Substitutions in a nanobody directed at TusB

The starting design is a 113-residue nanobody that lies against helices and adjoining strands of TusB from Candidatus Erwinia haradaeae, using all three of its CDR loops. All structures and binding outcomes described here are computational predictions, and none comes from an assay.

The target sequence is: MLHTISRSPFYCDFPAILRLMSAGDDVLLLEDGVLSAIQGAETLKGLLNIMISLYILKEDLIARGLLIYISPQAQVISYDGFIELKIQHAQQISW

The starting nanobody sequence is: QVQLVESGGGLVQPGRSLRLSCAASGYRIGLFSSAWYRQAPGKQRELVASIDSLGVINYADSVKGRFTISRDNGKNTVYLQMNSLKPEDTAVYYCNVGNGKYWGQGTQVTVSS

Predicted complex (target, then binder):
């Protein structure tokens, strides 16, 4: 399953979102959702404690000046990579 | 459907070179991370080299300066050039693409006199 998170962790119930994820899911952070993967953040710890694949949209990091602050444990991908993730997943949830 | 075809393994003498290839279909390798892992008998599988979607490359210390990972997006193929091979490099080498999702079946590399 692909989860897309576009909302800032400061404006959503992030723990509730995490409880709906399963091991082996793909998680893509985009728009303000990229704030959840800043190195040292509690939201990042929550994501990494689940056996999921974590992706972050490069364009949204660059737009916010955040590229250098992102944990190396997350995979930064292009918009083309985002399209490929959507093609590979039959079930998707947007948060 | 994702398919991986690994090639290039074999038996070689110390000091020689091999080039491993992993050709993918049904999956665009340049959009995600690709890596080579190896597993020697009685040991755990270890990362050898990786290249991510931004082109950032990492190597295991034991292979730095001798091995080179590369990627040809036009051929949808990731490579491992292995120079100055040592008996300690003897292992099954596995291609891993899609950020850990897809694994090749492995190709044997044996470095022996």
């Amino acid at each position: 399953m692909l989860h897309t998170i576009s909302r800032s962790p400061f404006y959503c119930d992030f723990p509730a979102i995490l409880r709906l994820m399963s091991a082996g899911d793909d998680v893509l952070l985009l728009e303000d959702g990229v704030l959840s993967a800043i190195q040292g953040a509690e939201t990042l710890k929550g994501l990494l404690n689940i056996m999921i694949s974590l992706y972050i949209l490069k364009e949204d990091l660059i737009a916010r000046g955040l590229l250098i602050y992102i944990s190396p444990q997350a995979q930064v991908i292009s918009y083309d990579g985002f399209i490929e993730l959507k093609i590979q997943h039959a079930q998707q949830i947007s948060w | 459907q994702v398919q991986l075809v690994e090639s290039g393994g074999g038996l070689v003498q110390p000091g020689r070179s091999l080039r491993l290839s992993c050709a993918a279909s049904g999956y665009r390798i340049g959009l995600f991370s690709s890596a080579w892992y190896r597993q020697a008998p009685g040991k755990q599988r270890e990362l050898v080299a990786s290249i991510d979607s931004l082109g950032v490359i990492n190597y295991a210390d034991s292979v730095k300066g001798r091995f080179t990972i590369s990627r040809d997006n036009g051929k949808n193929t990731v490579y491992l050039q292995m120079n100055s091979l040592k008996p300690e490099d003897t292992a099954v080498y596995y291609c891993n693409v899609g950020n850990g999702k897809y694994w090749g079946q492995g190709t044997q590399v044996t470095v022996s006199s």

Residues are numbered sequentially along each chain, without an antibody numbering scheme. In CDR1, F32 rests among target Y55, I77, G81, E84 and L85, flanked by L31 and Y27. CDR2 meets the strand at target V76, while in CDR3 N99 hydrogen-bonds to target Y55 and Q75, and K101 pairs with target D26. Each variant is made from, and compared with, the best design so far, called the template.

The first variant, G98->M, replaces a CDR3 glycine that only grazes target Y55. It is predicted to bind about as well as the template and is not kept. M98 makes a backbone hydrogen bond to Y55, and binder F32 and Y102 gain contacts with target Q75 and Q88. A flexible side chain seems to be accommodated here, but the added contacts bring no net benefit.

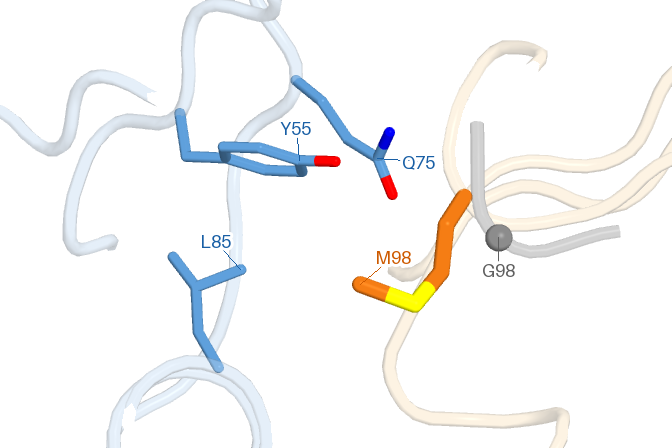
G98->M beside target Y55, Q75 and L85, with the old side chain gray, the new one orange and target residues blue. Dashes in these pictures mark polar contacts in a single prediction; only those that persist from model to model count as bonds in the text.

G30->Y/K101->R alters a CDR1 glycine with no stable contact and the lysine that forms a salt bridge with target D26. Under this pair, predicted binding is essentially unaffected, and the template stands. Y30 also finds no partner, while R101 keeps the bridge and adds a hydrogen bond and packing with target Q88. Arginine plausibly serves because it preserves both charge and reach.

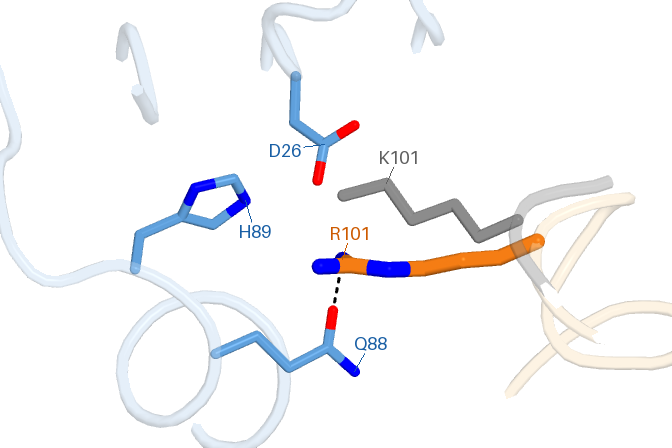
K101->R with target D26, Q88 and H89.

F32->W enlarges the ring that sits among target Y55, I77, G81, E84 and L85. The prediction makes this a likely setback. No reliable bound arrangement emerges, so contacts cannot be assigned, but the fused rings of tryptophan may be too broad for the site.

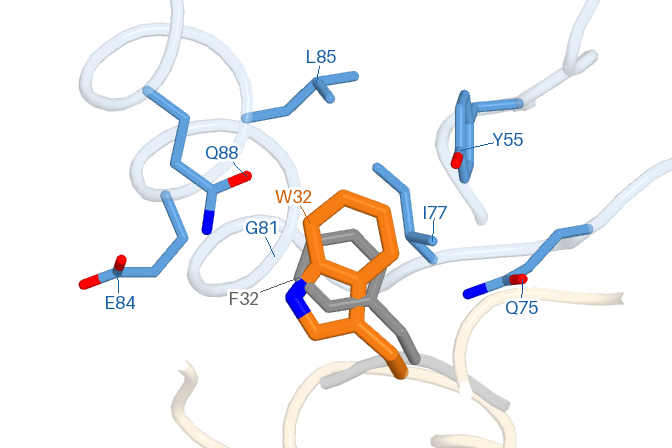
F32->W with target Y55, Q75, I77, G81, E84, L85 and Q88.

G26->N adds a side chain at a CDR1 position that has no lasting contact with the target. This variant is predicted to bind better and becomes the template. The backbone of N26 hydrogen-bonds to target Q88, and binder R28 now lies against target E84. Because the new bond uses the main chain, the benefit may come from how asparagine shapes the loop.

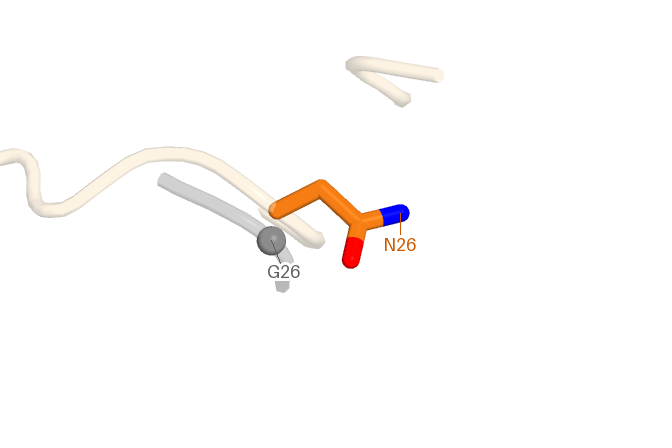
G26->N, with no target residue near enough to be drawn.

K101->N removes the positive charge paired with target D26. Under this substitution, predicted binding is far worse, and the complex cannot be modelled with confidence. Asparagine is short and neutral, so together with the tolerated arginine, the result suggests that the salt bridge is an important anchor.

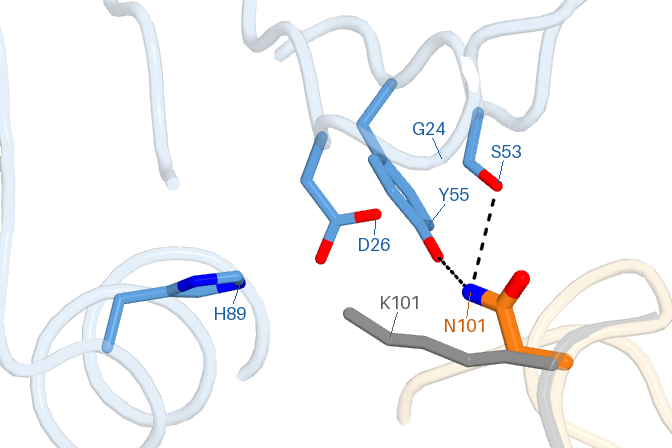
K101->N with target G24, D26, S53, Y55 and H89.

L31->Y replaces a leucine lying along the target helix at D80, G81 and E84. The computed result points to a setback. Y31 still touches D80 and G81 but loses E84, perhaps because a flat, rigid ring follows the helix surface less closely than leucine does.

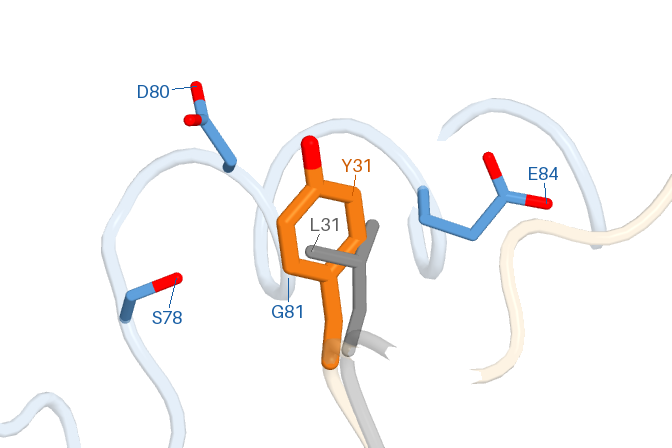
L31->Y with target S78, D80, G81 and E84.

R28->Y exchanges the arginine resting on target E84 for an aromatic residue. The variant is predicted to bind worse. Y28 rests on E84 as well, so the contacts do not explain the loss, although removing a positive charge near an acidic surface could.

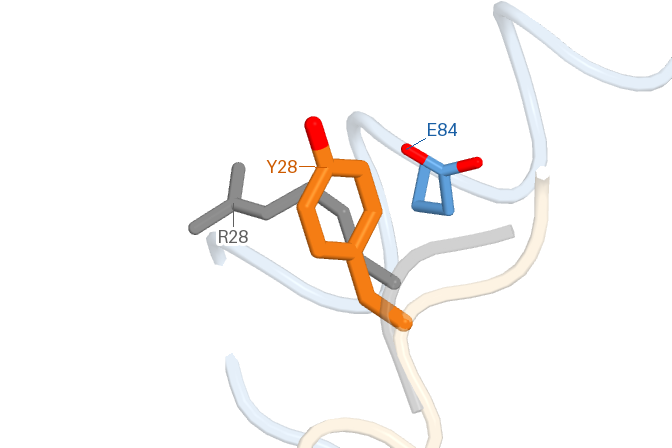
R28->Y with target E84.

L31->I/S33->D changes the leucine on target D80, G81 and E84 and a serine that hydrogen-bonds to target Q75 through both backbone and side chain. Under these substitutions, predicted binding is far worse, with no dependable placement of the nanobody. Isoleucine branches close to the backbone and could distort the loop, and aspartate brings a charge that may be poorly accommodated. The two effects cannot be separated.

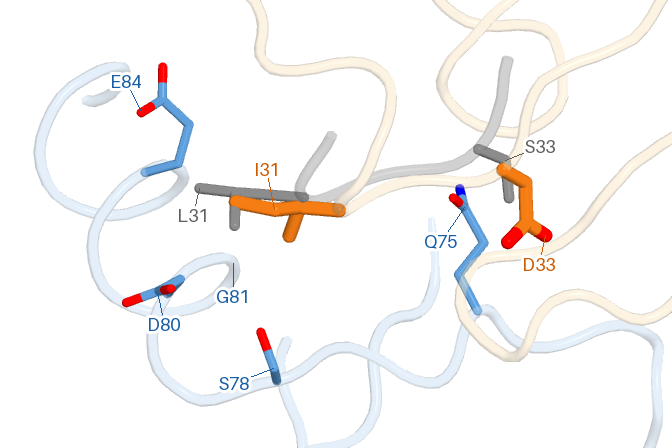
L31->I/S33->D with target Q75, S78, D80, G81 and E84.

F32->Y adds a hydroxyl to the ring held among target Y55, I77, G81, E84 and L85. The prediction suggests no net change, and phenylalanine stays. Y32 retains Y55 and I77 but trades its packing on the helix for a hydrogen bond to the G81 backbone. Binder R28 gains a salt bridge with target E84, and binder G98 and N99 gain hydrogen bonds to target Q75 and Q73, while binder S33 loses one to Q75. The site appears to accept a single aromatic ring, with these gains and losses roughly cancelling.

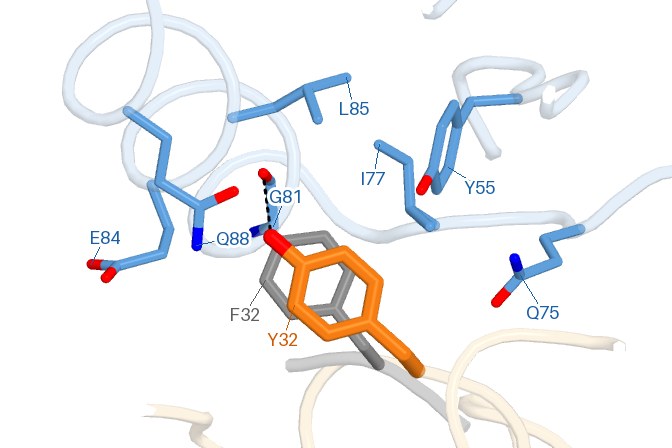
F32->Y with target Y55, Q75, I77, G81, E84, L85 and Q88.

V56->I lengthens a CDR2 residue that makes no persistent contact with the target. This variant is predicted to bind about the same and is set aside. I56 also stays clear of the target, which probably explains why an extra methylene matters little.

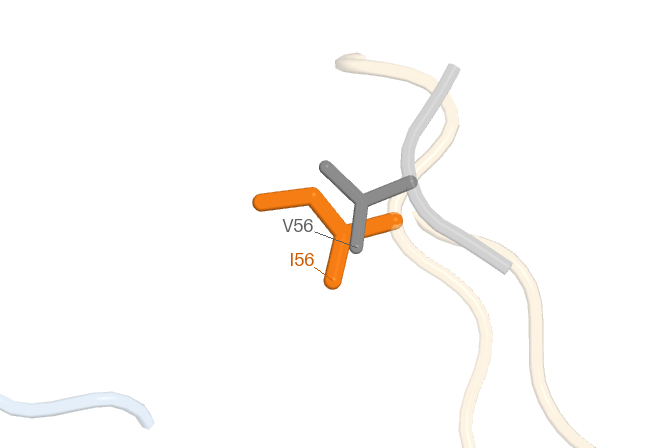
V56->I, with no target residue within drawing range.

F32->Q puts a polar amide in place of the ring that contacts target Y55, I77, G81, E84 and L85. Under this substitution, expected binding is far worse, and the modelled placement is unreliable. Glutamine presumably cannot supply the flat, nonpolar face that phenylalanine and tyrosine present to Y55 and I77.

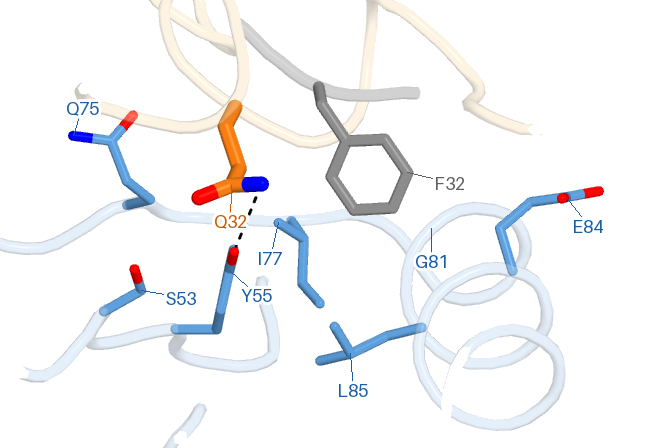
F32->Q with target S53, Y55, Q75, I77, G81, E84 and L85.

S33->H replaces the serine whose backbone and hydroxyl both bond to target Q75. It is predicted to be an improvement and joins N26 in the template. H33 keeps the backbone bond and lies against Q75, which also gains a hydrogen bond from the backbone of binder G98 and packing from binder N99. Closer enclosure of this glutamine seems to outweigh the lost hydroxyl bond.

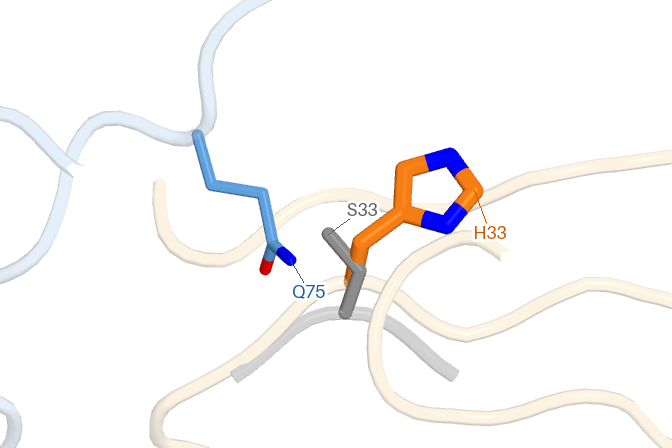
S33->H with target Q75.

G98->H changes the glycine whose backbone now bonds to target Q75. The variant is predicted to bind far worse. H98 loses that bond and only brushes target D26, Y55 and L85. Binder N99 slips off Q75, binder R28 leaves target E84 for a salt bridge with D80, and binder Y102 bonds to target Q88. Since methionine was tolerated on an earlier template, the difficulty may be the rigid ring, possibly compounded by the presence of H33, rather than size alone.

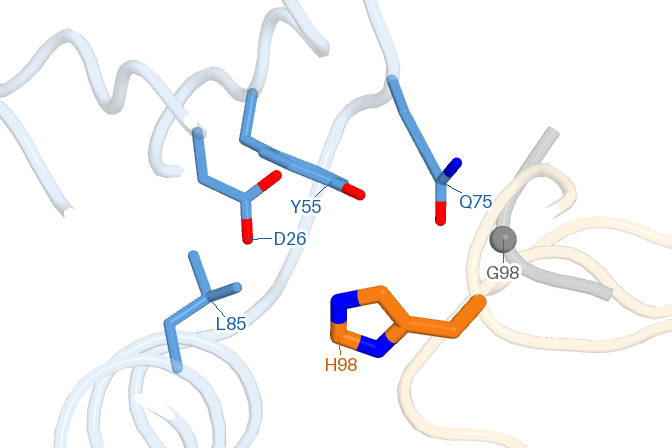
G98->H with target D26, Y55, Q75 and L85.

F32->W is next made on the template carrying N26 and H33, where F32 still contacts target Y55, I77, G81, E84 and L85. Under this substitution, predicted binding is far worse, again without a trustworthy model of the complex. A loss on two backgrounds strengthens the inference that the site has little room for a second ring.

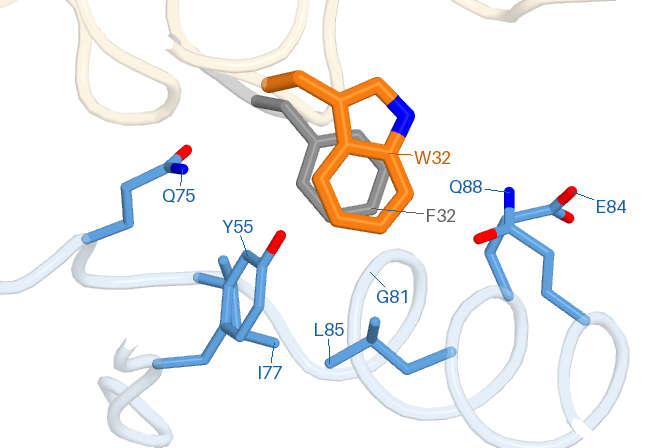
F32->W on the later template, with target Y55, Q75, I77, G81, E84, L85 and Q88.

Y27->I/F32->S removes two CDR1 rings, one lying on target Q88 and the other in the site between target Y55 and the helix. The pair is predicted to be a large setback. The nanobody shifts, leaving I27 and S32 only glancing contacts with target S53 and Q75, respectively. Binder R28 moves from target E84 to D26 and Q88, binder L31 moves from target D80 to Y55, and binder H33 stops packing against target Q75. Loss of the ring at 32 is a plausible cause, given the glutamine variant, but I27 may contribute.

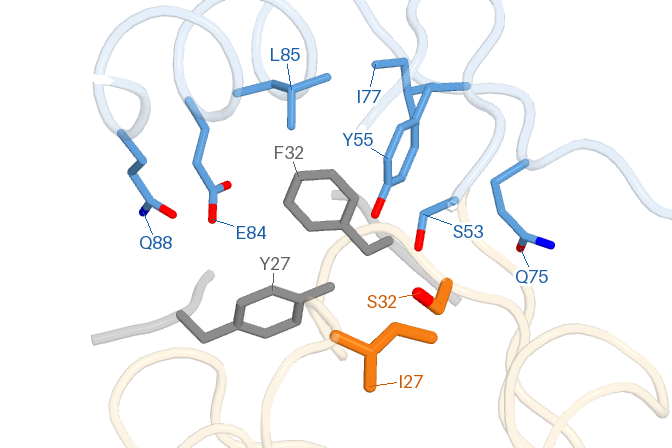
Y27->I/F32->S with target S53, Y55, Q75, I77, E84, L85 and Q88.

R28->D reverses the charge of the residue lying against target E84. This variant is predicted to bind worse. D28 holds no stable contact, as might be expected of a short acid near a glutamate. Both replacements of R28 are consistent with a preference for a long, positive side chain.

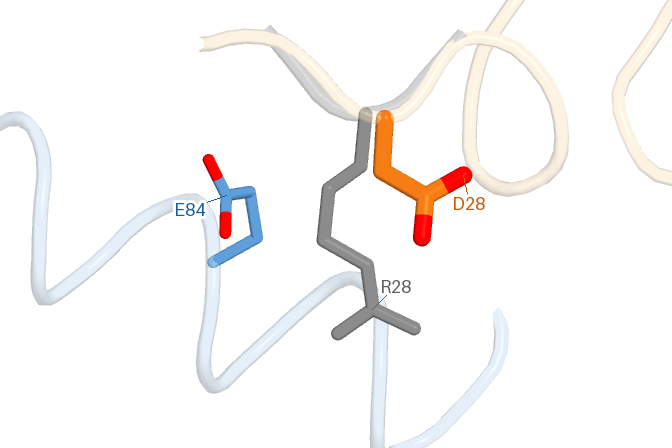
R28->D with target E84.

S53->T/G98->D alters the CDR2 serine bonded to the backbone of target V76 and the glycine whose backbone bonds to target Q75. Under this pair, predicted binding is far better, and both substitutions are kept. T53 preserves the bond and adds packing on Q75 and V76, while D98 hydrogen-bonds to target Y55 and Q75 and lies against Y55. Binder Y27 and R28 gain contacts with target E84, and binder F32 reaches Q75. Binder L31, H33 and L54 give up packing on target E84, Q75 and K58, respectively. The added methyl and a compact hydrogen-bond acceptor both seem suited to this surface, but neither was tried alone, so the credit belongs to the pair.

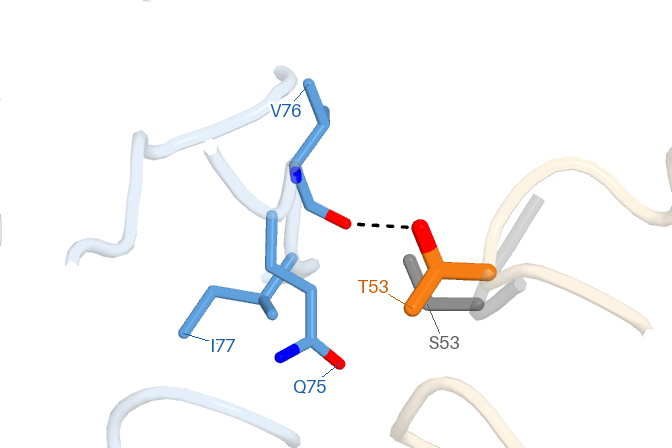
S53->T with target Q75, V76 and I77.

The best design overall therefore carries G26->N/S33->H/S53->T/G98->D. It is predicted to bind far better than the start, with a confidently modelled interface.

Its sequence is: QVQLVESGGGLVQPGRSLRLSCAASNYRIGLFHSAWYRQAPGKQRELVASIDTLGVINYADSVKGRFTISRDNGKNTVYLQMNSLKPEDTAVYYCNVDNGKYWGQGTQVTVSS

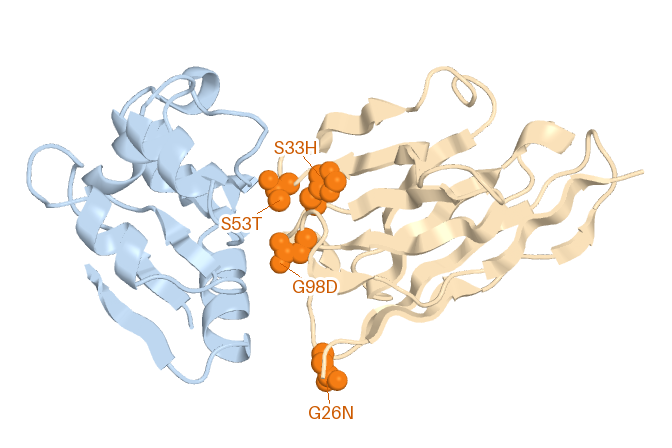
The whole final complex, with the target pale blue, the binder pale orange and side chains that differ from the start as orange spheres.

Against TusB, the predictions favor a single aromatic ring at binder position 32, filling the site around target Y55, I77 and L85, and a long, positive side chain at 101 to pair with target D26. Along the target helix from D80 to Q88, they favor leucine at 31, arginine at 28 and asparagine at 26, with Y27 adding packing. Around target Y55, Q75 and V76, they favor histidine at 33 and the combination of threonine at 53 with aspartate at 98. They argue against tryptophan or glutamine at 32, a short, neutral residue at 101, tyrosine at 31, tyrosine or aspartate at 28, and histidine at 98. Positions 30 and 56 stay out of stable contact and show no predicted benefit in the variants tried.